Mutating a nanobody against a 4Fe-4S ferredoxin-type protein

The starting design is a 112-residue nanobody that uses both its CDRs and its framework to sit against a 4Fe-4S ferredoxin-type domain-containing protein from the TACK group. All the structures and binding calls here are predicted, and none is measured.

Target: MEIWVVTFQSGKHLKLTFDASKCLGCRACQIACATQLFSSLNLRESGIRVNGLPFNSNASFCKQCREPACMDHCDLNAIYLSGGVVMIDYDSCAGCKVCVKACPYDAMFWHEEKNLPIKCNLCNGNPRCVEVCPTHALEVEEEW

Starting binder: EVQLVESGGGLVQAGGSLRLSCVASGISVEDSYLAWYRQPPGNERDWVATIYEDLTIYADSVKGRFTVSRDNAKNTLYLQMNSLEPEDTATYYCWDIDEEIWGQGTLVTVSS

Here is the predicted structure of the unmutated complex.
């Protein structure tokens, strides 16, 4: 008797959520993200961008779309899904910026000096920005 | 050009106090969005406190022990650290959020 273990591709997607009413505006999340993505303290090397004042801030970050416009518009197939996370293969990227304009949330950023796109990649399922947020204004959710 | 210069670090016994200074030039501490961060040895930078106008906000780990203040005439930001613990050992950095400028840091070592 052969038993098939059917591993359903989970419909679950991980995404960040942001509660502006809890945000202190401290930028700890941007610093942690820049460190994770580029080993840097440069806020422009972060896939999350916080603007504004304490308790009246705005945060921009990738929504981890199920059908990502950035992926659909990348002719070099440098943008792909891995475990529900939208990823960028920088070795395949030609630096054309199409993905920046394609993102409906303006959450695909551009690195002017390195000529590459920047976005949140959820730190492969362990978001550092959530860990460092002192008020838990950032959380990760499973969306089915 | 904006510069931030921290000072006042040193070696202190647990339970002791230190006051750190951050002298600013090129900006006004009165009008600026400033923060204190610290980096424990071998660790990432941790947020400590933020000051903007009359608003001061502290990390839970330092609430009640640390106080941020300003001297606008000297264009200086202060961090008063009381009841210091060994876990407070770190290099402390002053940071201007809008200019994205870090100081060079000042080392605080708290011995048990």
């Amino acid at each position: 008797m052969e038993i098939w273990v059917v591993t359903f591709q989970s419909g679950k997607h991980l995404k960040l959520t942001f509660d502006a009413s809890k945000c202190l505006g401290c930028r700890a999340c941007q610093i942690a993200c820049a460190t994770q993505l580029f080993s840097s303290l440069n806020l422009r090397e972060s896939g999350i961008r916080v603007n504004g004042l304490p308790f009246n801030s705005n945060a921009s970050f990738c929504k981890q779309c199920r059908e990502p416009a950035c992926m659909d518009h990348c002719d070099l197939n440098a943008i792909y899904l891995s475990g529900g996370v939208v990823m960028i293969d920088y070795d395949s990227c030609a630096g054309c910026k199409v993905c920046v304009k394609a993102c409906p949330y303006d959450a695909m950023f551009w690195h002017e000096e390195k000529n590459l796109p920047i976005k949140c990649n959820l730190c492969n399922g362990n978001p550092r920005c959530v860990e460092v947020c002192p008020t838990h204004a950032l959380e990760v959710e499973e969306e089915w | 050009e904006v510069q931030l210069v921290e000072s006042g670090g040193g070696l202190v016994q647990a339970g002791g106090s230190l006051r750190l200074s951050c002298v600013a030039s090129g900006i006004s501490v009165e009008d600026s969005y400033l923060a204190w961060y610290r980096q424990p040895p071998g660790n990432e930078r941790d947020w400590v406190a933020t000051i903007y106008e009359d608003l001061t906000i502290y990390a839970d780990s330092v609430k009640g022990r640390f106080t941020v203040s300003r001297d606008n005439a000297k264009n200086t930001l202060y961090l008063q650290m009381n009841s210091l613990e060994p876990e407070d050992t770190a290099t402390y950095y002053c940071w201007d959020i809008d200019e994205e400028i870090w100081g060079q840091g000042t080392l605080v070592t708290v011995s048990s």

Numbering is sequential along each chain, with no antibody scheme. The binder's Y33, W47, Y52, L55 and I57 cover target loops carrying L24, C26, L53, P54 and P134. Its Y37, W95 and W102 gather around the target's helical I31, CDR3 reaches target R27 and L43, and framework E44 forms a salt bridge with target R128. This design is the first incumbent, the running best on which each round builds.

We begin with I57V in CDR2, where isoleucine rests against target L24. Swap it in and the binder is predicted to bind much like the incumbent, so I57 stays. Valine only grazes L24, suggesting that this contact contributes little in the starting design.

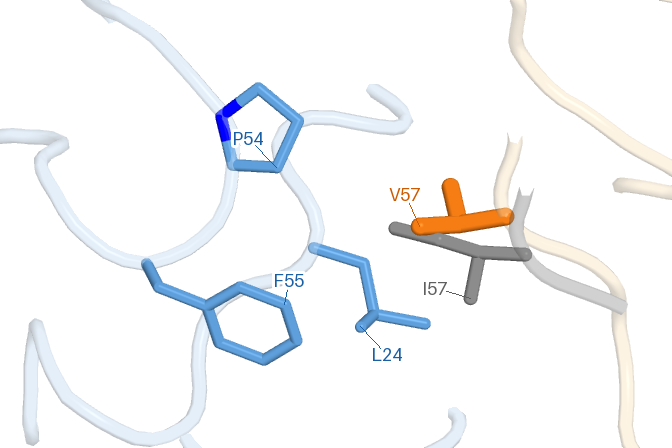
I57V beside target L24, P54 and F55, with the old side chain gray, the new one orange and target residues blue. Each close-up shows one of several predicted models, with close polar atoms joined by dashes; the description keeps to bonds found in a majority of the models.

Next, Y52V replaces a CDR2 tyrosine that lies against target L53. Carrying it, the binder is expected to be weaker than the incumbent. No reliable pose emerges, but a short, branched side chain may fail to reach the loop that the ring touches.

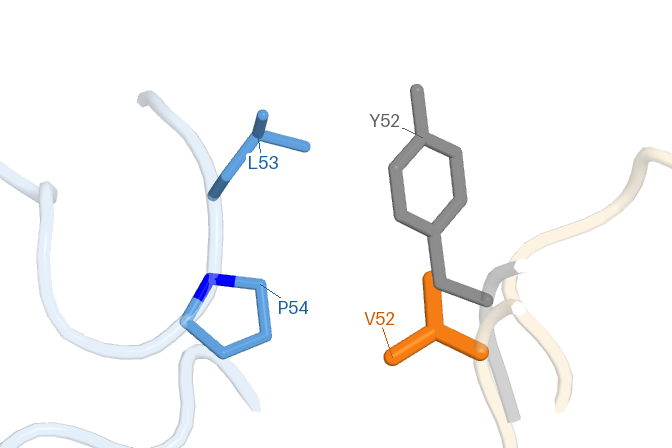
Y52V with target L53 and P54.

E100Y changes a CDR3 glutamate that contacts target L43. When it is applied, predicted binding weakens. The variant cannot be placed with confidence. Target R44 is nearby, so losing the negative charge may matter, as may adding a rigid ring.

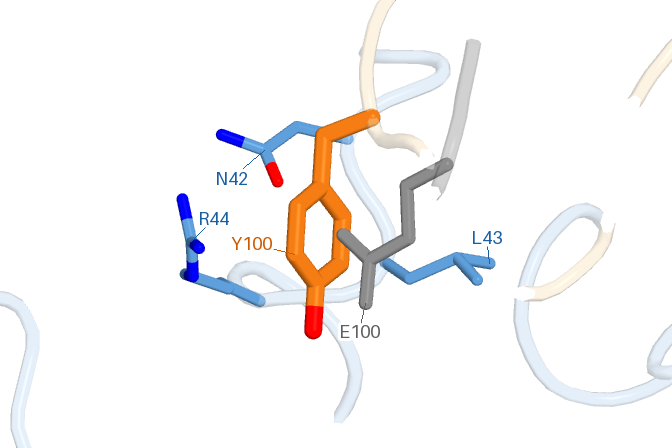
E100Y with target N42, L43 and R44.

L55F enlarges a CDR2 leucine that sits on target P54. The computed verdict is inconsequential, and leucine stays. The new ring touches both P54 and the target's own F55, while binder E100 gains a salt bridge to target R44. These extra contacts bring no clear benefit, for reasons the structure leaves open.

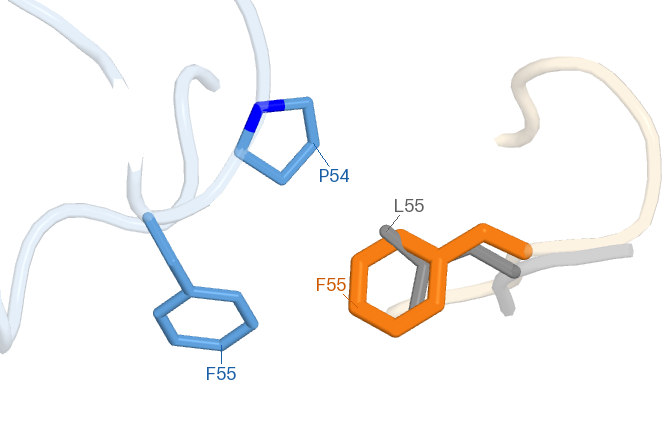
Binder mutation L55F with target P54 and F55.

Y52I puts isoleucine in place of the tyrosine against target L53. The calculations indicate that it strongly disfavors complex formation. There is no trustworthy pose to inspect, but alongside valine it suggests that hydrophobicity alone cannot replace the ring's flat shape and reach.

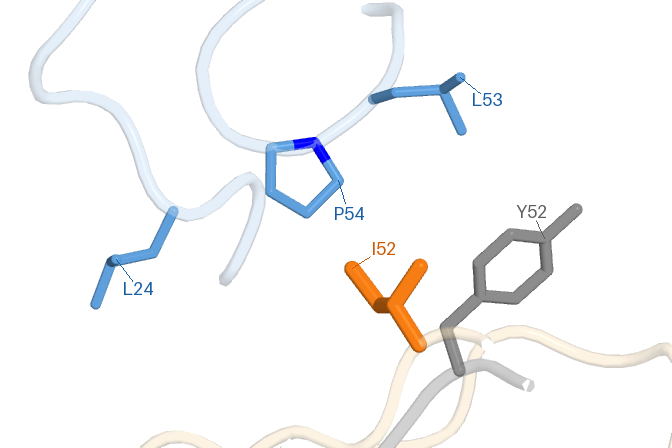
Y52I with target L24, L53 and P54.

In CDR1, Y33S removes a tyrosine that hydrogen-bonds to the backbone of target L24 and G25 and leans on G25 and P54. Swap in serine and the binder ends up weaker in the prediction. Its placement is uncertain, and either the lost hydrogen bonds or the lost nonpolar bulk could be responsible.

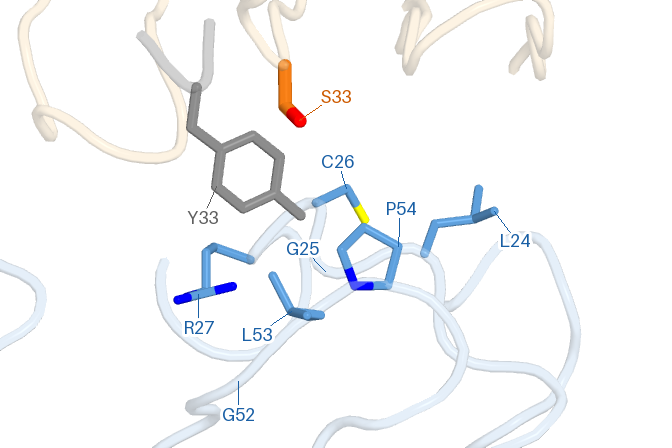
Y33S with target L24 to R27 and G52 to P54.

Y33L replaces that same tyrosine, again removing the hydroxyl that bonds to the target backbone. Carrying it, the binder is predicted to be stronger, and it becomes the incumbent. Leucine keeps only the contact with target P54. The hydrogen bonds therefore look dispensable, and serine more likely lacks hydrophobic bulk.

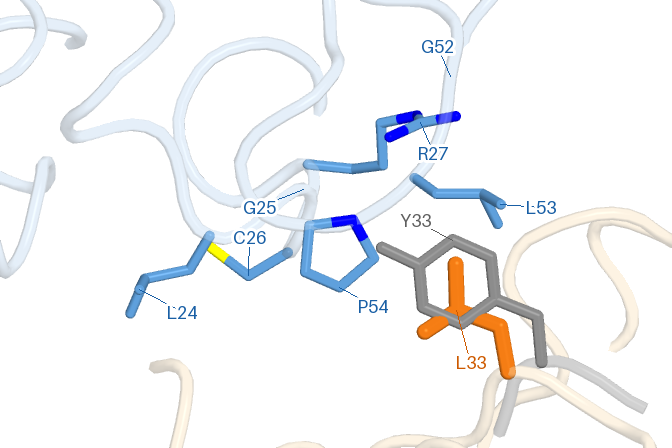
Y33L with target L24 to R27 and G52 to P54.

On that background, T50Y enlarges a CDR2 threonine that just brushes target C26. When it is applied, modelled binding strengthens greatly, making Y33L/T50Y the incumbent. Tyrosine spans target L24, C26 and P134, plausibly filling an underused space between two loops. Binder L33 now meets L24 and C26, and binder W47 trades its L24 contact for a hydrogen bond to the backbone of target V132. The gains apparently outweigh binder Y37 losing its hydrogen bonds to the backbone of target C26 and A28.

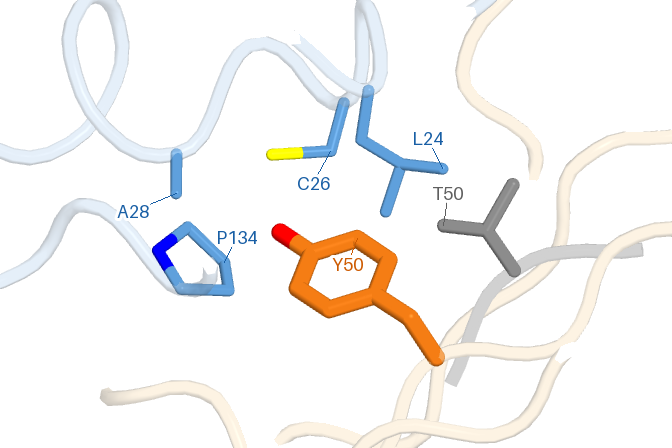
T50Y with target L24, C26, A28 and P134.

The next round, L33A, trims the leucine now lying against target L24 and C26. The predicted verdict is strongly detrimental. No dependable pose results, but the outcome agrees with serine in pointing to a need for more than a small side chain here.

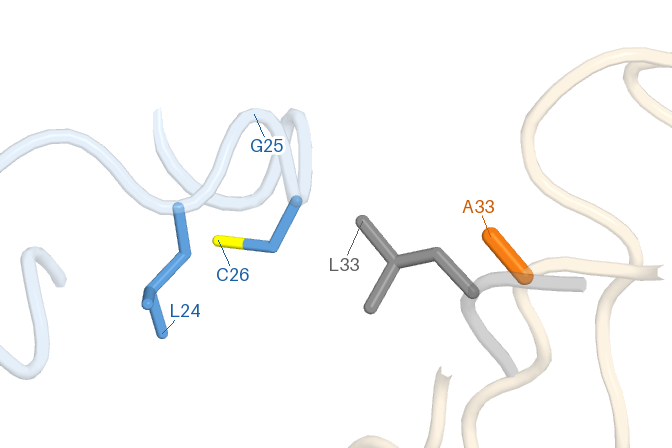
L33A with target L24, G25 and C26.

Y50R exchanges the ring on target L24, C26 and P134 for arginine. By the calculations, it heavily disfavors the complex. The new contacts are uncertain, though a flexible, charged side chain is probably a poor match for this largely nonpolar patch.

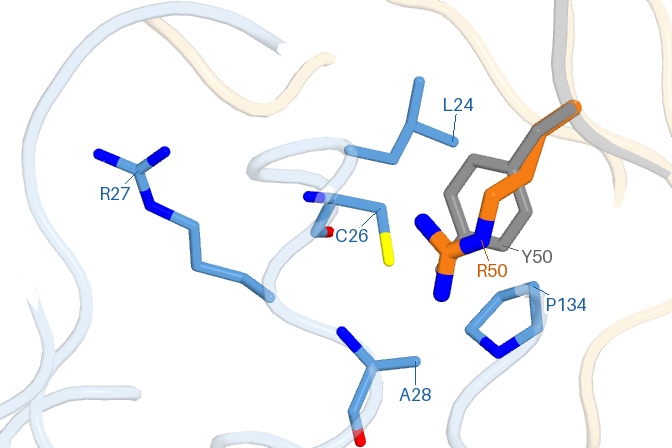
Y50R laid onto the earlier design's pose, with target L24, C26, R27, A28 and P134.

Y50I offers the same three target residues a branched hydrophobic side chain. Swap it in and the binder is predicted to end up far weaker. Isoleucine keeps L24 and C26 but misses P134, and the pose shifts, with binder L33 leaving L24 and C26 for target P54. It seems too short to bridge the loops.

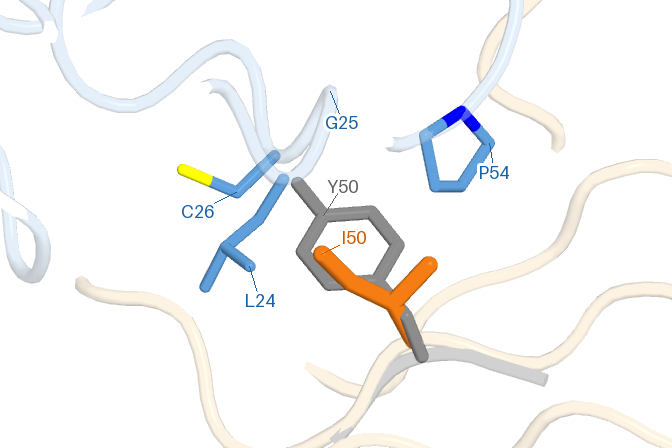
Y50I with the old binder laid onto the new pose, showing target L24, G25, C26 and P54.

Y52R alters the tyrosine that, in this incumbent, rests on target P54. Carrying it, the binder is expected to be much weaker. Arginine still touches P54 and binder I57 picks up target L24, but binder L33 loses target L24 and C26, and binder Y50 loses target P134. The ring at 52 may help hold its neighbors in place.

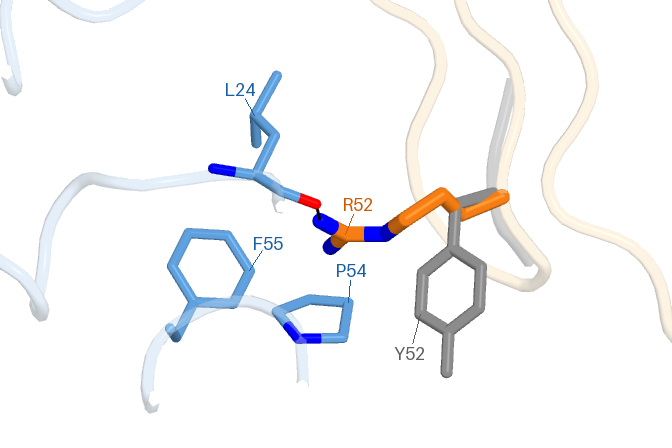
Y52R with target L24, P54 and F55.

Y50L substitutes leucine for the tyrosine spanning target L24, C26 and P134. When it is applied, computed binding weakens, though less than with isoleucine or arginine. Leucine retains only C26. Binder Y37 regains its hydrogen bonds to the target backbone, W47 loses its own, and L33 returns to target P54. The arrangement seen with tyrosine appears to depend on the ring.

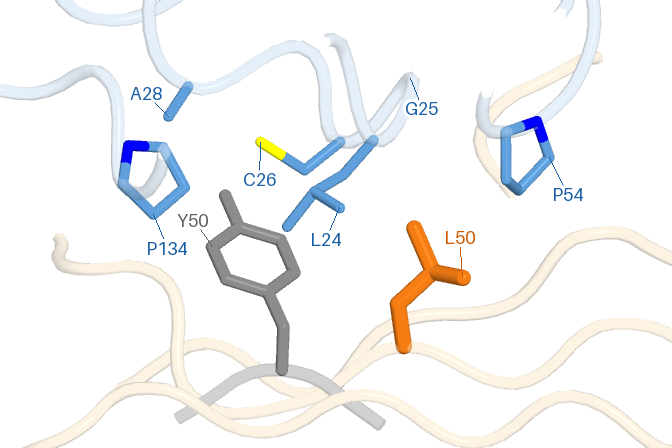
Y50L with target L24, C26, A28, P54 and P134.

E100W puts tryptophan where glutamate contacts target L43. The modelled verdict is severely detrimental. As with tyrosine at this position, no convincing pose is found, suggesting that an uncharged, bulky ring is a poor substitute for an acid near the target's arginines.

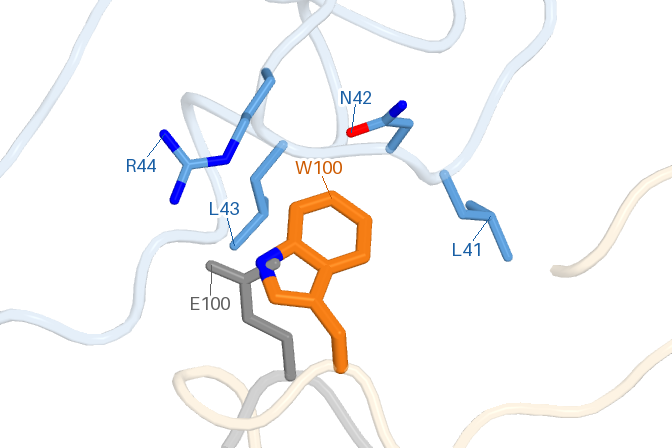
E100W with target L41, N42, L43 and R44.

I57L moves the branch point of an isoleucine that now touches target P134. The calculations indicate that it sharply disfavors binding. Leucine reaches both P134 and target L24, and binder Y50 gains a hydrogen bond to the L24 backbone. However, binder L33 loses target L24 and C26, and binder W47 loses its bond to target V132. The altered shape may unsettle the surrounding fit.

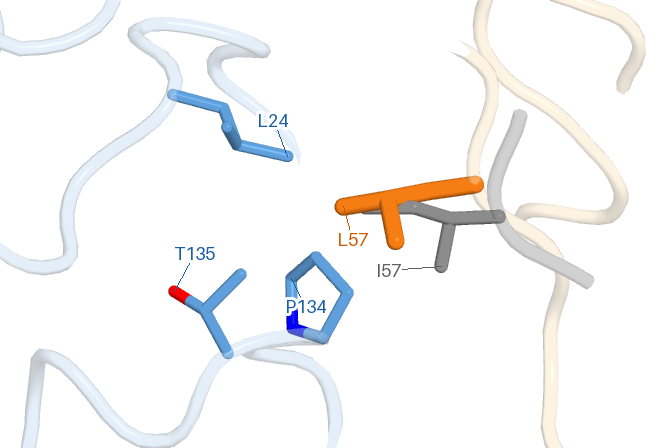
I57L with target L24, P134 and T135.

I97N brings an amide into CDR3, where isoleucine lies against target C26 and R27. Swap it in and the binder ends up stronger in the prediction, so the mutation is kept. Asparagine still touches C26, hydrogen-bonds to the backbone of target G25, and bonds to R27 through both its backbone and its side chain. Binder E100 gains a salt bridge to R27 and binder Y52 reaches target L24, while binder L55 loses target F55. A polar residue probably suits the exposed backbone and arginine better than a hydrocarbon does.

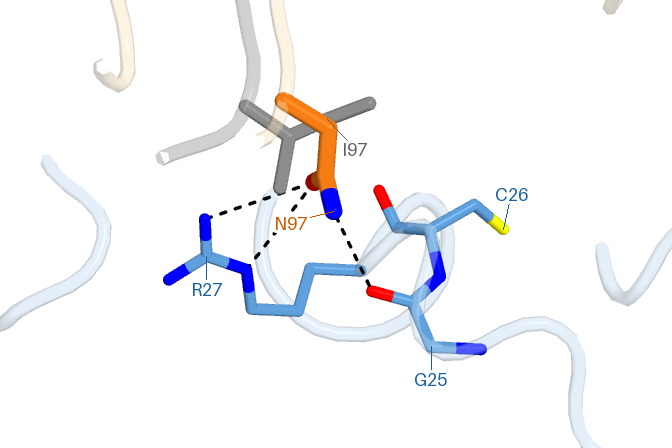
I97N with target G25, C26 and R27.

The best design overall is Y33L/T50Y/I97N, which has a confidently modelled interface and is predicted to bind far better than the start.

Final binder: EVQLVESGGGLVQAGGSLRLSCVASGISVEDSLLAWYRQPPGNERDWVAYIYEDLTIYADSVKGRFTVSRDNAKNTLYLQMNSLEPEDTATYYCWDNDEEIWGQGTLVTVSS

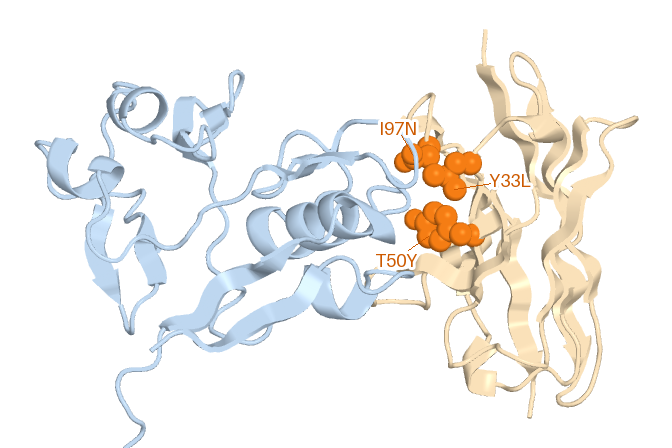
The final complex, with the target pale blue, the binder pale orange and the Y33L/T50Y/I97N side chains as orange spheres.

For this target, the predictions favor a binder that covers the nonpolar patch of L24, C26 and P134 and offers polar partners to G25 and R27. On the binder, that means tyrosine at 50 to bridge the loops, leucine at 33, tyrosine at 52, asparagine at 97, and glutamate at 100 to pair with target R27 and R44. The modelled interface also uses binder Y37, W95 and W102 around target I31, W47 on target P134, and E44 and D46 against target R128, although no round tests these.

The predictions argue against small side chains at binder position 33, aliphatic residues or arginine in place of the rings at 50 and 52, and aromatics at 100. With Y50 present, they also favor isoleucine over leucine at 57, where an added contact comes with losses among the neighbors.